# Substitutions in a minibinder against the CRISPR-associated protein Cas6/Cse3/CasE

Target, type I-E Cas6/Cse3/CasE from Synergistales: MILTKISLELRHPSVRQCLRNCQDMHRNLMSAFGGMARAENSLLYRLVPRKDSVDLYLSSEKCPHAEALGKNGFTVVAQRSLDPLKKIFVAGSRWRFDLVAMPGKKENSERKNSRRVFLRTPEERAAWLTRKGEQNGFRVLGVQEWGESNVWGSRGDSPLSFVSVHFSGVLEVTDSGRFWSGYCHGIGAERAYGMGMLLITRP

Starting minibinder, 73 residues: DDEDLTPEELAARAAEDYGRSWRARSRPRDPDDPDDDDYITPAEFRARYGFFPPGMLTPEQRRRLGLDPDDPR

Computed backbone of the complex, before any changes:
């Protein structure tokens, strides 16, 4: 797993297009990996708007092609392997976490084409995150929401939108193998569009 | 300097930077807080660049501004 910090040049037309449309952002990031599928590459990102730029933190299995990104105003400024973190994510260890996700459920679990419905209450979202912990080898010890945000885009003329939630809190690793897998693959839906990147810091 | 950070430190910087950016989006600018000079509010971003970036507005704020919930502008 590789973490790449990217600086987005806000005067660049391609950067503005990607920031206006999450599908264009997704396509641009995918182009840096030679057509590798997002899920195959475990591609996740987090956007951080700044005064004169936007920072993009990208996690992936493969290194992005820096020249391909640079042509579109996406400048790589730092890169590190995350693999050393696997050894410290031991069962019983406790961590601060930061997660921006789309907490949702299938509207009709009996139908193959059932869409996900955003969970509207903090109680439903906390239960959702608890269930994600059980699936991904962690237990939530405490969680706080910082707010909701809209994400927007389109696939051609088809609109694309959803609501994200910013969580932070403390977790305990319960299964190191499952936790590493969840850390790499991301948590929840809409991971193609900047959701599900689990950021971990020391308590 | 980000190039000198360990893998753990770079990952922690991502969370710290997002939290600082979120605070700038959530409160009035404080000229005495040096972190406020590094980050931008949604209103400042729109004034400077002509649009709101994804994830900077709540659904309620968009409705109050009269913005189309399906329009990325």
């Amino acid at each position: 797993m590789i973490l790449t910090k990217i600086s987005l040049e806000l005067r660049h037309p391609s950067v503005r297009q990607c920031l206006r449309n999450c599908q264009d952002m997704h396509r641009n990031l995918m182009s840096a990996f030679g057509g590798m599928a997002r899920a195959e590459n475990s591609l996740l990102y987090r956007l951080v708007p700044r005064k004169d730029s936007v920072d993009l933190y990208l996690s992936s299995e493969k290194c992005p092609h820096a020249e391909a990104l640079g042509k579109n105003g996406f400048t790589v400024v730092a890169q590190r392997s995350l693999d050393p973190l696997k050894k410290i994510f031991v069962a019983g260890s406790r961590w601060r976490f930061d997660l921006v996700a789309m907490p949702g459920k299938k509207e009709n679990s009996e139908r193959k084409n059932s869409r996900r419905v955003f969970l509207r209450t903090p109680e439903e979202r906390a239960a959702w995150l608890t269930r994600k912990g059980e699936q991904n080898g962690f237990r939530v010890l405490g969680v706080q929401e910082w707010g909701e945000s809209n994400v927007w885009g389109s696939r051609g003329d088809s609109p694309l939108s959803f609501v994200s939630v910013h969580f932070s809190g403390v977790l305990e690793v319960t299964d190191s193998g499952r936790f590493w897998s969840g850390y790499c693959h991301g948590i929840g839906a809409e991971r193609a569009y900047g959701m599900g990147m689990l950021l971990i810091t020391r308590p | 300097d980000d190039e000198d950070l360990t893998p753990e430190e770079l990952a922690a910087r991502a969370a710290e930077d997002y939290g600082r950016s979120w605070r700038a989006r959530s409160r009035p600018r404080d000229p005495d807080d040096p972190d406020d000079d590094d980050y931008i509010t949604p209103a400042e971003f729109r004034a400077r660049y002509g649009f709101f970036p994804p994830g900077m507005l709540t659904p309620e704020q968009r409705r109050r501004l009269g913005l189309d919930p399906d329009d990325p502008r």

The site is broad. The binder's first helix lies across target strands bearing L3, V48, Y57, W146 and L199. Its middle section meets the target's P49–D52 stretch and a patch around target L10 and L19, while its later residues follow the target's E148–W152 strand.

All structures and binding effects here are computed, not measured. Each round is compared with the reference, meaning the best design so far, initially the starting sequence.

## Round 1: Y39K and D70R

Following Y39K and D70R, predicted binding is greatly reduced, and both are dropped. Binder Y39 hydrogen-bonds to and rests against target R50, whereas D70 has no lasting contact. The variant cannot be placed reliably. A lysine beside that arginine may be repelled, but neither substitution is tested alone.

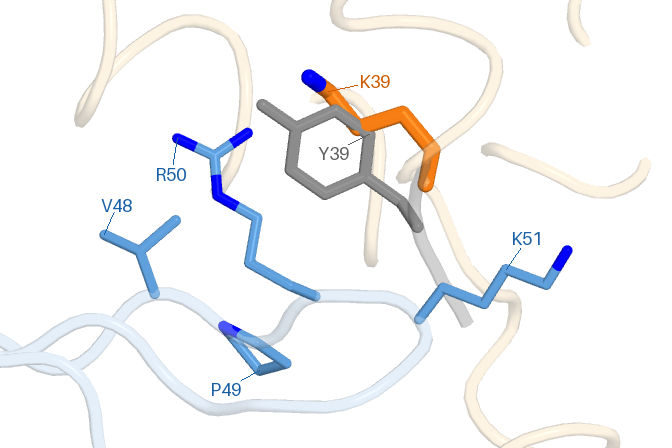
Y39K near target V48, P49, R50 and K51, with the old side chain gray, the new one orange and target residues blue. These views use one predicted model apiece and draw its polar contacts as dashes; the discussion ignores those that don't recur across predictions.

## Round 2: F51Q

On this prediction, F51Q would make binding weaker, so F51 stays. Its ring lies against target R16, L19 and R20, and with glutamine the docking becomes uncertain. The leucine and the arginines' hydrocarbon stems probably suit a nonpolar ring better than an amide.

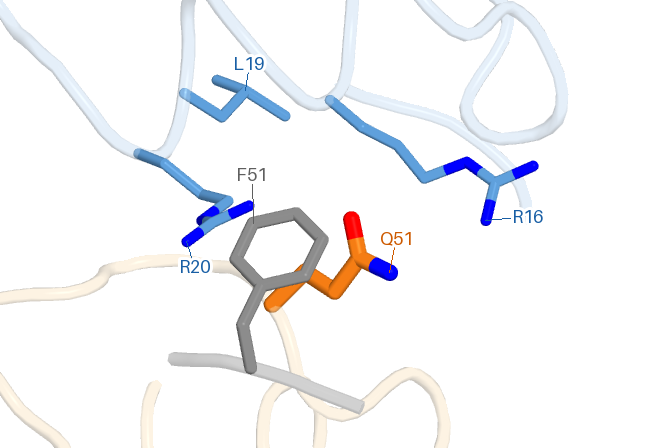
F51Q beside target R16, L19 and R20.

## Round 3: P54T

Carrying P54T, the binder is predicted to bind more strongly than the reference, and replaces it. Proline in this loop touches target L19 and V151. Threonine contacts target L19, C22 and W152, makes a backbone-to-backbone hydrogen bond with L19, and hydrogen-bonds to the W152 backbone. Binder F52 and L57 also reach W152. The gain plausibly comes from the backbone NH and hydroxyl that proline lacks.

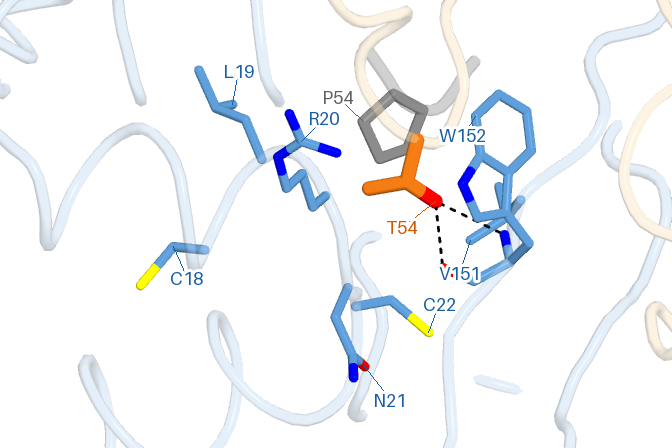
P54T among target L19, C22, V151 and W152.

## Round 4: G19R

Following G19R, modelled binding is enhanced, and the substitution is kept. Glycine in the first helix only grazes target H166, while arginine lies against target W146 and forms a salt bridge with D98. Either contact could contribute, as could simply replacing a flexible glycine within a helix.

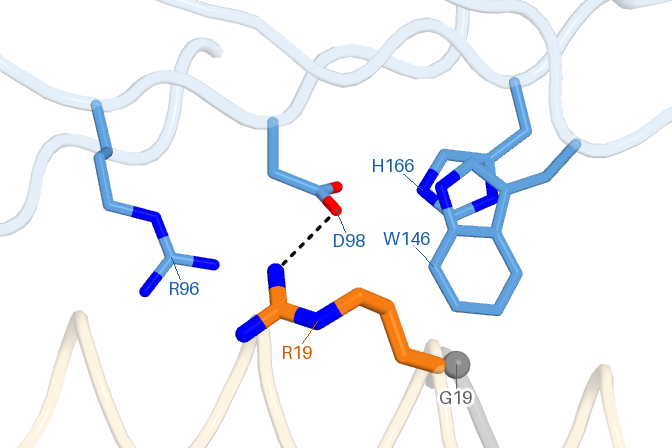
G19R with target R96, D98, W146 and H166.

## Round 5: G55A

G55A is expected to weaken binding, so glycine stays. Alanine keeps the backbone pairing with target N150 and touches W152, but loses a backbone hydrogen bond to target S149. The binder shifts, rearranging contacts along its first helix. This loop may need glycine's small size or backbone freedom.

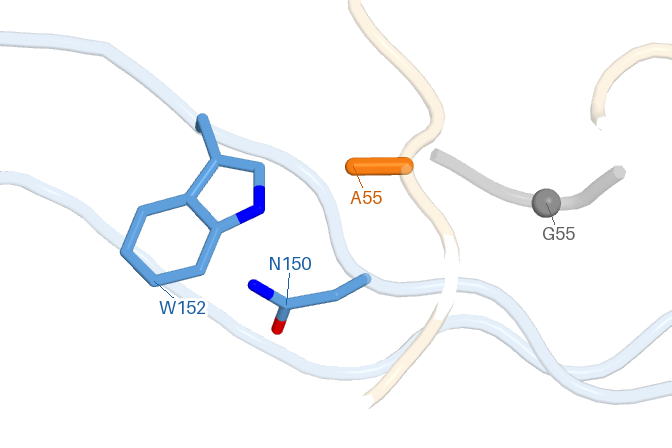
G55A near target N150 and W152, with the old binder laid onto the new pose.

## Round 6: Y49Q

With Y49Q, the computed interaction is far weaker than that of the reference, which stands. Binder Y49, in the third helix, leans on target L10 and hydrogen-bonds to the K51 backbone. The variant has no dependable placement. Glutamine can hydrogen-bond too, but presumably lacks the reach and nonpolar surface to do both jobs.

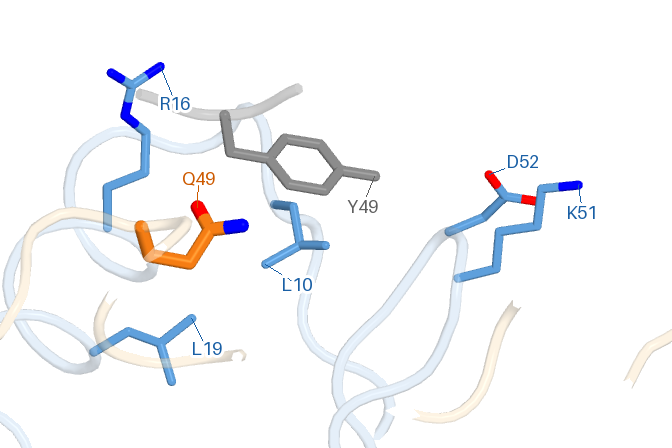
Y49Q laid onto the earlier pose, near target L10, K51 and D52.

## Round 7: P72Y

Following P72Y, predicted binding falls sharply, and the substitution is discarded. Proline in the binder's tail touches target G153 and P159. Tyrosine appears in a different binding arrangement, against target L3, K5 and A78–R80, the surface otherwise used by the binder's N-terminal end. The ring may favor a competing, poorer way to dock.

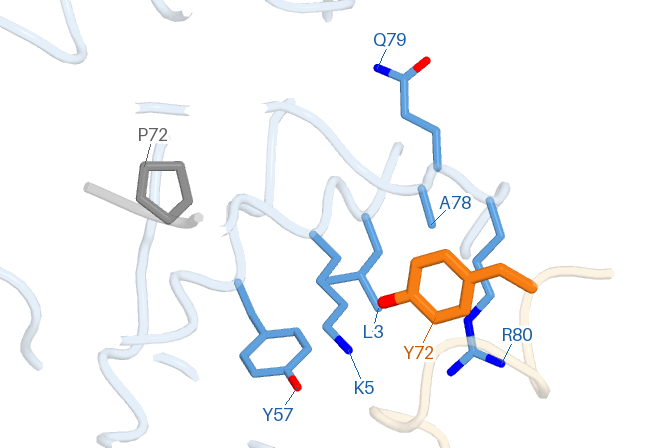
P72Y near target L3, K5 and A78–R80, with the old binder laid onto the new pose.

## Round 8: D37P

On this prediction, D37P would make binding much weaker, so D37 remains. It only brushes target K51, and that contact does not explain why the variant finds no convincing position. Proline may distort the second helix, where neighboring binder D38 pairs with the target's K51 backbone.

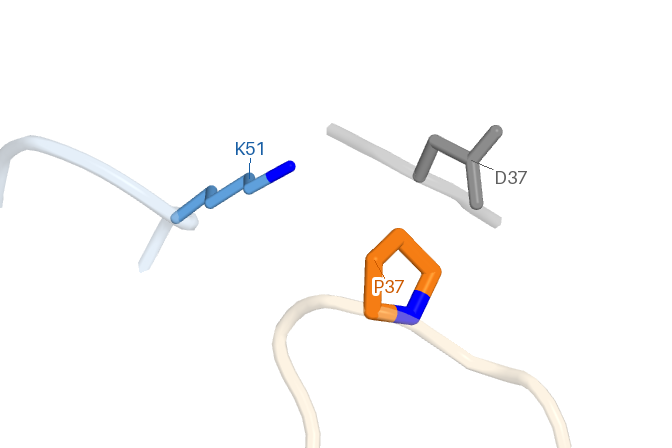
D37P laid onto the earlier pose, beside target K51.

## Round 9: A11M

Carrying A11M, the binder roughly matches the reference in predicted binding, and alanine is retained. From the first helix, alanine scarcely reaches target L3, L199 and I200. Methionine settles against target L85, Y183, L199 and I200, but binder A14 loses its contact with L199. The gains and losses may cancel.

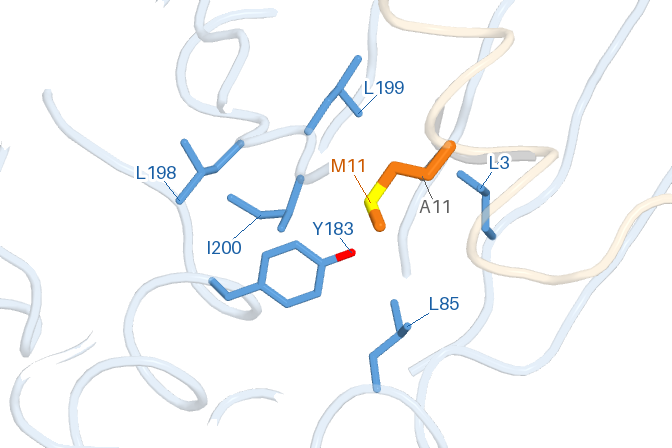
A11M among target L3, L85, Y183, L199 and I200.

## Round 10: W22L and R29D

Following W22L and R29D, computed binding is greatly reduced, and neither is kept. Binder W22, on the first helix, covers target G147 and E148, while loop residue R29 has no stable partner. No trustworthy complex emerges for the variant. Losing the broad indole is a plausible cause, although the charge reversal cannot be excluded.

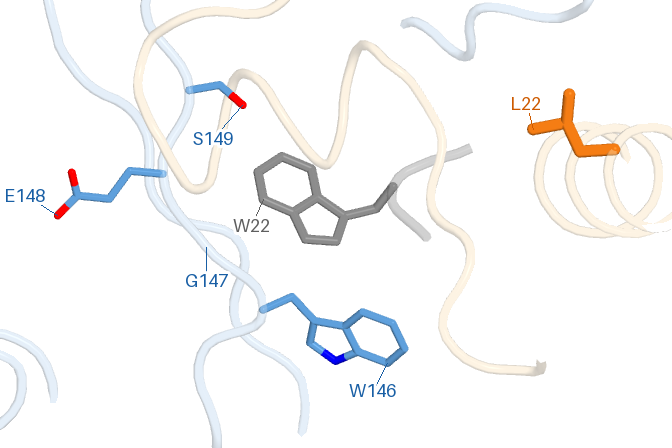
W22L laid onto the earlier pose, along target W146–S149.

## Round 11: P59Q

P59Q would leave predicted binding about the same, so the reference is unchanged. Proline in the fourth helix touches target E148, S149, N150 and V163. Glutamine contacts only E148, adding a backbone-to-backbone hydrogen bond there, and binder T54 and P69 each give up a contact. The new bond seems merely to offset these losses.

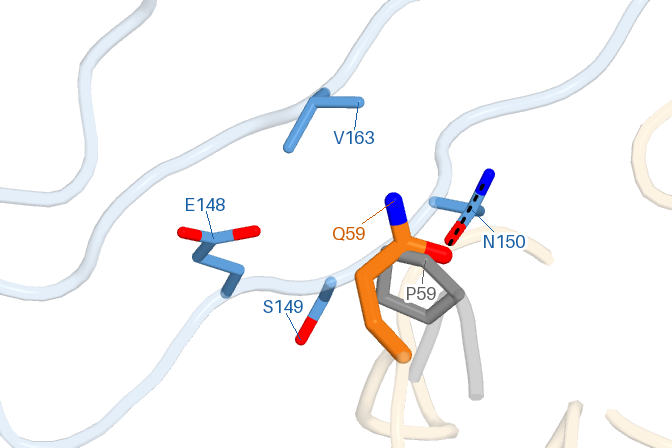
P59Q with target E148, S149, N150 and V163.

## Round 12: R19E

With R19E, the modelled interaction is about as strong as that of the reference, which keeps arginine. Glutamate loses the salt bridge to target D98 but still lies against W146, and binder D2 gains a backbone hydrogen bond to target R80. Tolerance of the opposite charge suggests that G19R helps through packing or helix stability more than through its salt bridge.

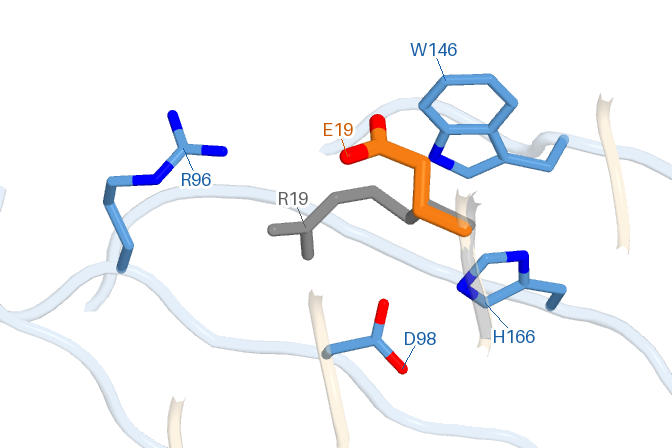
R19E near target R96, D98, W146 and H166.

## Round 13: A11F

Following A11F, predicted binding is reduced, so alanine again stays. Where alanine hardly touches, phenylalanine contacts target L3, L82, L85, Y183, M197 and L199. However, binder A14 and A15 both lose target L199. A rigid ring may prop the helix away where flexible methionine is still accommodated.

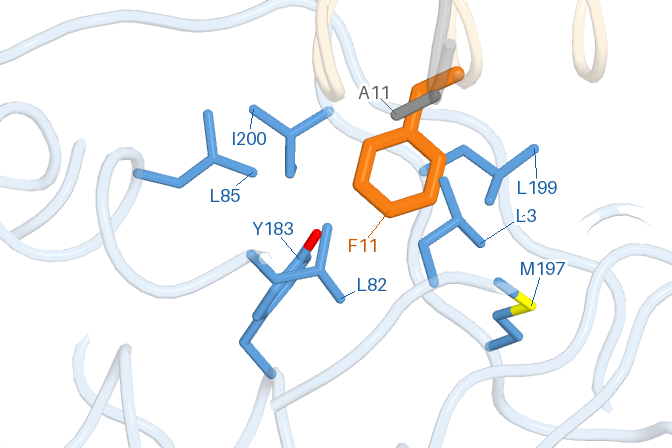
A11F among target L3, L82, L85, Y183, M197 and L199.

## Round 14: Y39W and P59N

On this prediction, Y39W and P59N together would make binding stronger, and both enter the reference. Tryptophan gives up tyrosine's hydrogen bond to target R50 but spans both R50 and V48. Asparagine trades proline's packing for a backbone pairing with target E148 and a hydrogen bond to N150, the latter absent with glutamine. Contacts along the binder's first helix also change. Broader aromatic cover and added hydrogen bonding could each help, but their effects are not separated.

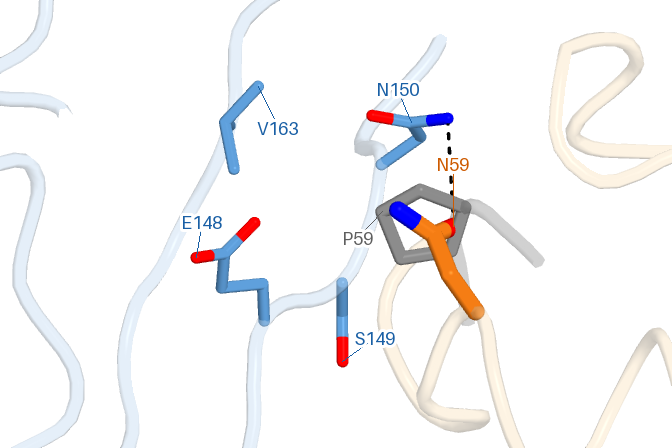
P59N beside target E148, S149, N150 and V163.

## Round 15: T54M

Carrying T54M, the binder is expected to bind about as well as the reference, so threonine stays. Methionine preserves the backbone bond to target L19 and extends packing from R20 to N21, C22, V151 and W152. The hydrogen bond to target W152 disappears, as does binder G55's pairing with target N150. Extra packing may compensate, and the shared backbone NH may be what matters most.

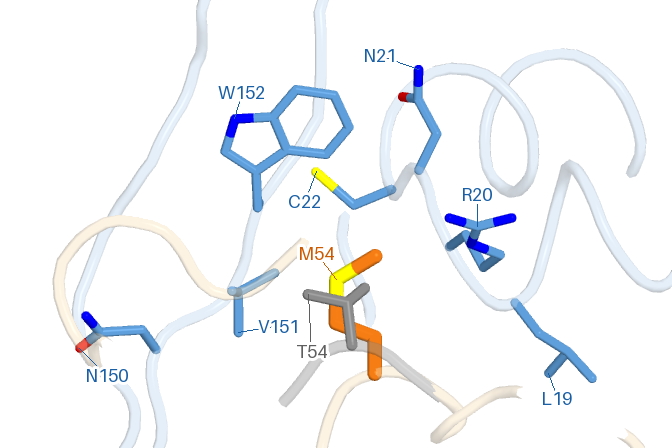
T54M among target L19–C22 and N150–W152.

## The resulting design

The overall best carries G19R, Y39W, P54T and P59N. It is predicted to bind far better than the starting design, with a confidently modelled interface.

Final sequence: DDEDLTPEELAARAAEDYRRSWRARSRPRDPDDPDDDDWITPAEFRARYGFFPTGMLTNEQRRRLGLDPDDPR

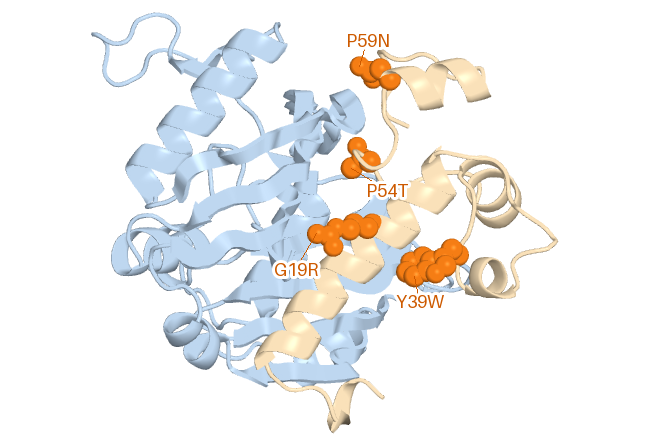
The whole final complex, with the target pale blue, the binder pale orange and side chains that differ from the start as orange spheres.

## What this target wants from a binder

The predictions favor aromatic residues at binder positions 49 and 51, against target L10 and the R16/L19/R20 patch, where glutamine is a poor replacement. They also favor tryptophan at binder 22, by target W146, and at 39, over target V48 and R50, although that evidence comes from paired substitutions.

Backbone hydrogen bonding appears important too. The favored binder has a free NH at 54 for target L19, from threonine or methionine, and glycine at 55. Asparagine at 59 bonds to target E148 and N150, with a benefit seen only alongside binder W39.

On the binder's first helix, position 19 does better with a long side chain of either charge than with glycine, while alanine suffices at 11. Binder E8, L10, D17 and Y18 also line the modelled interface, but are untested.

The predictions argue against phenylalanine at binder 11, proline at 37 and tyrosine at 72. Added contacts are a poor guide when they come at the cost of how the rest of the binder sits.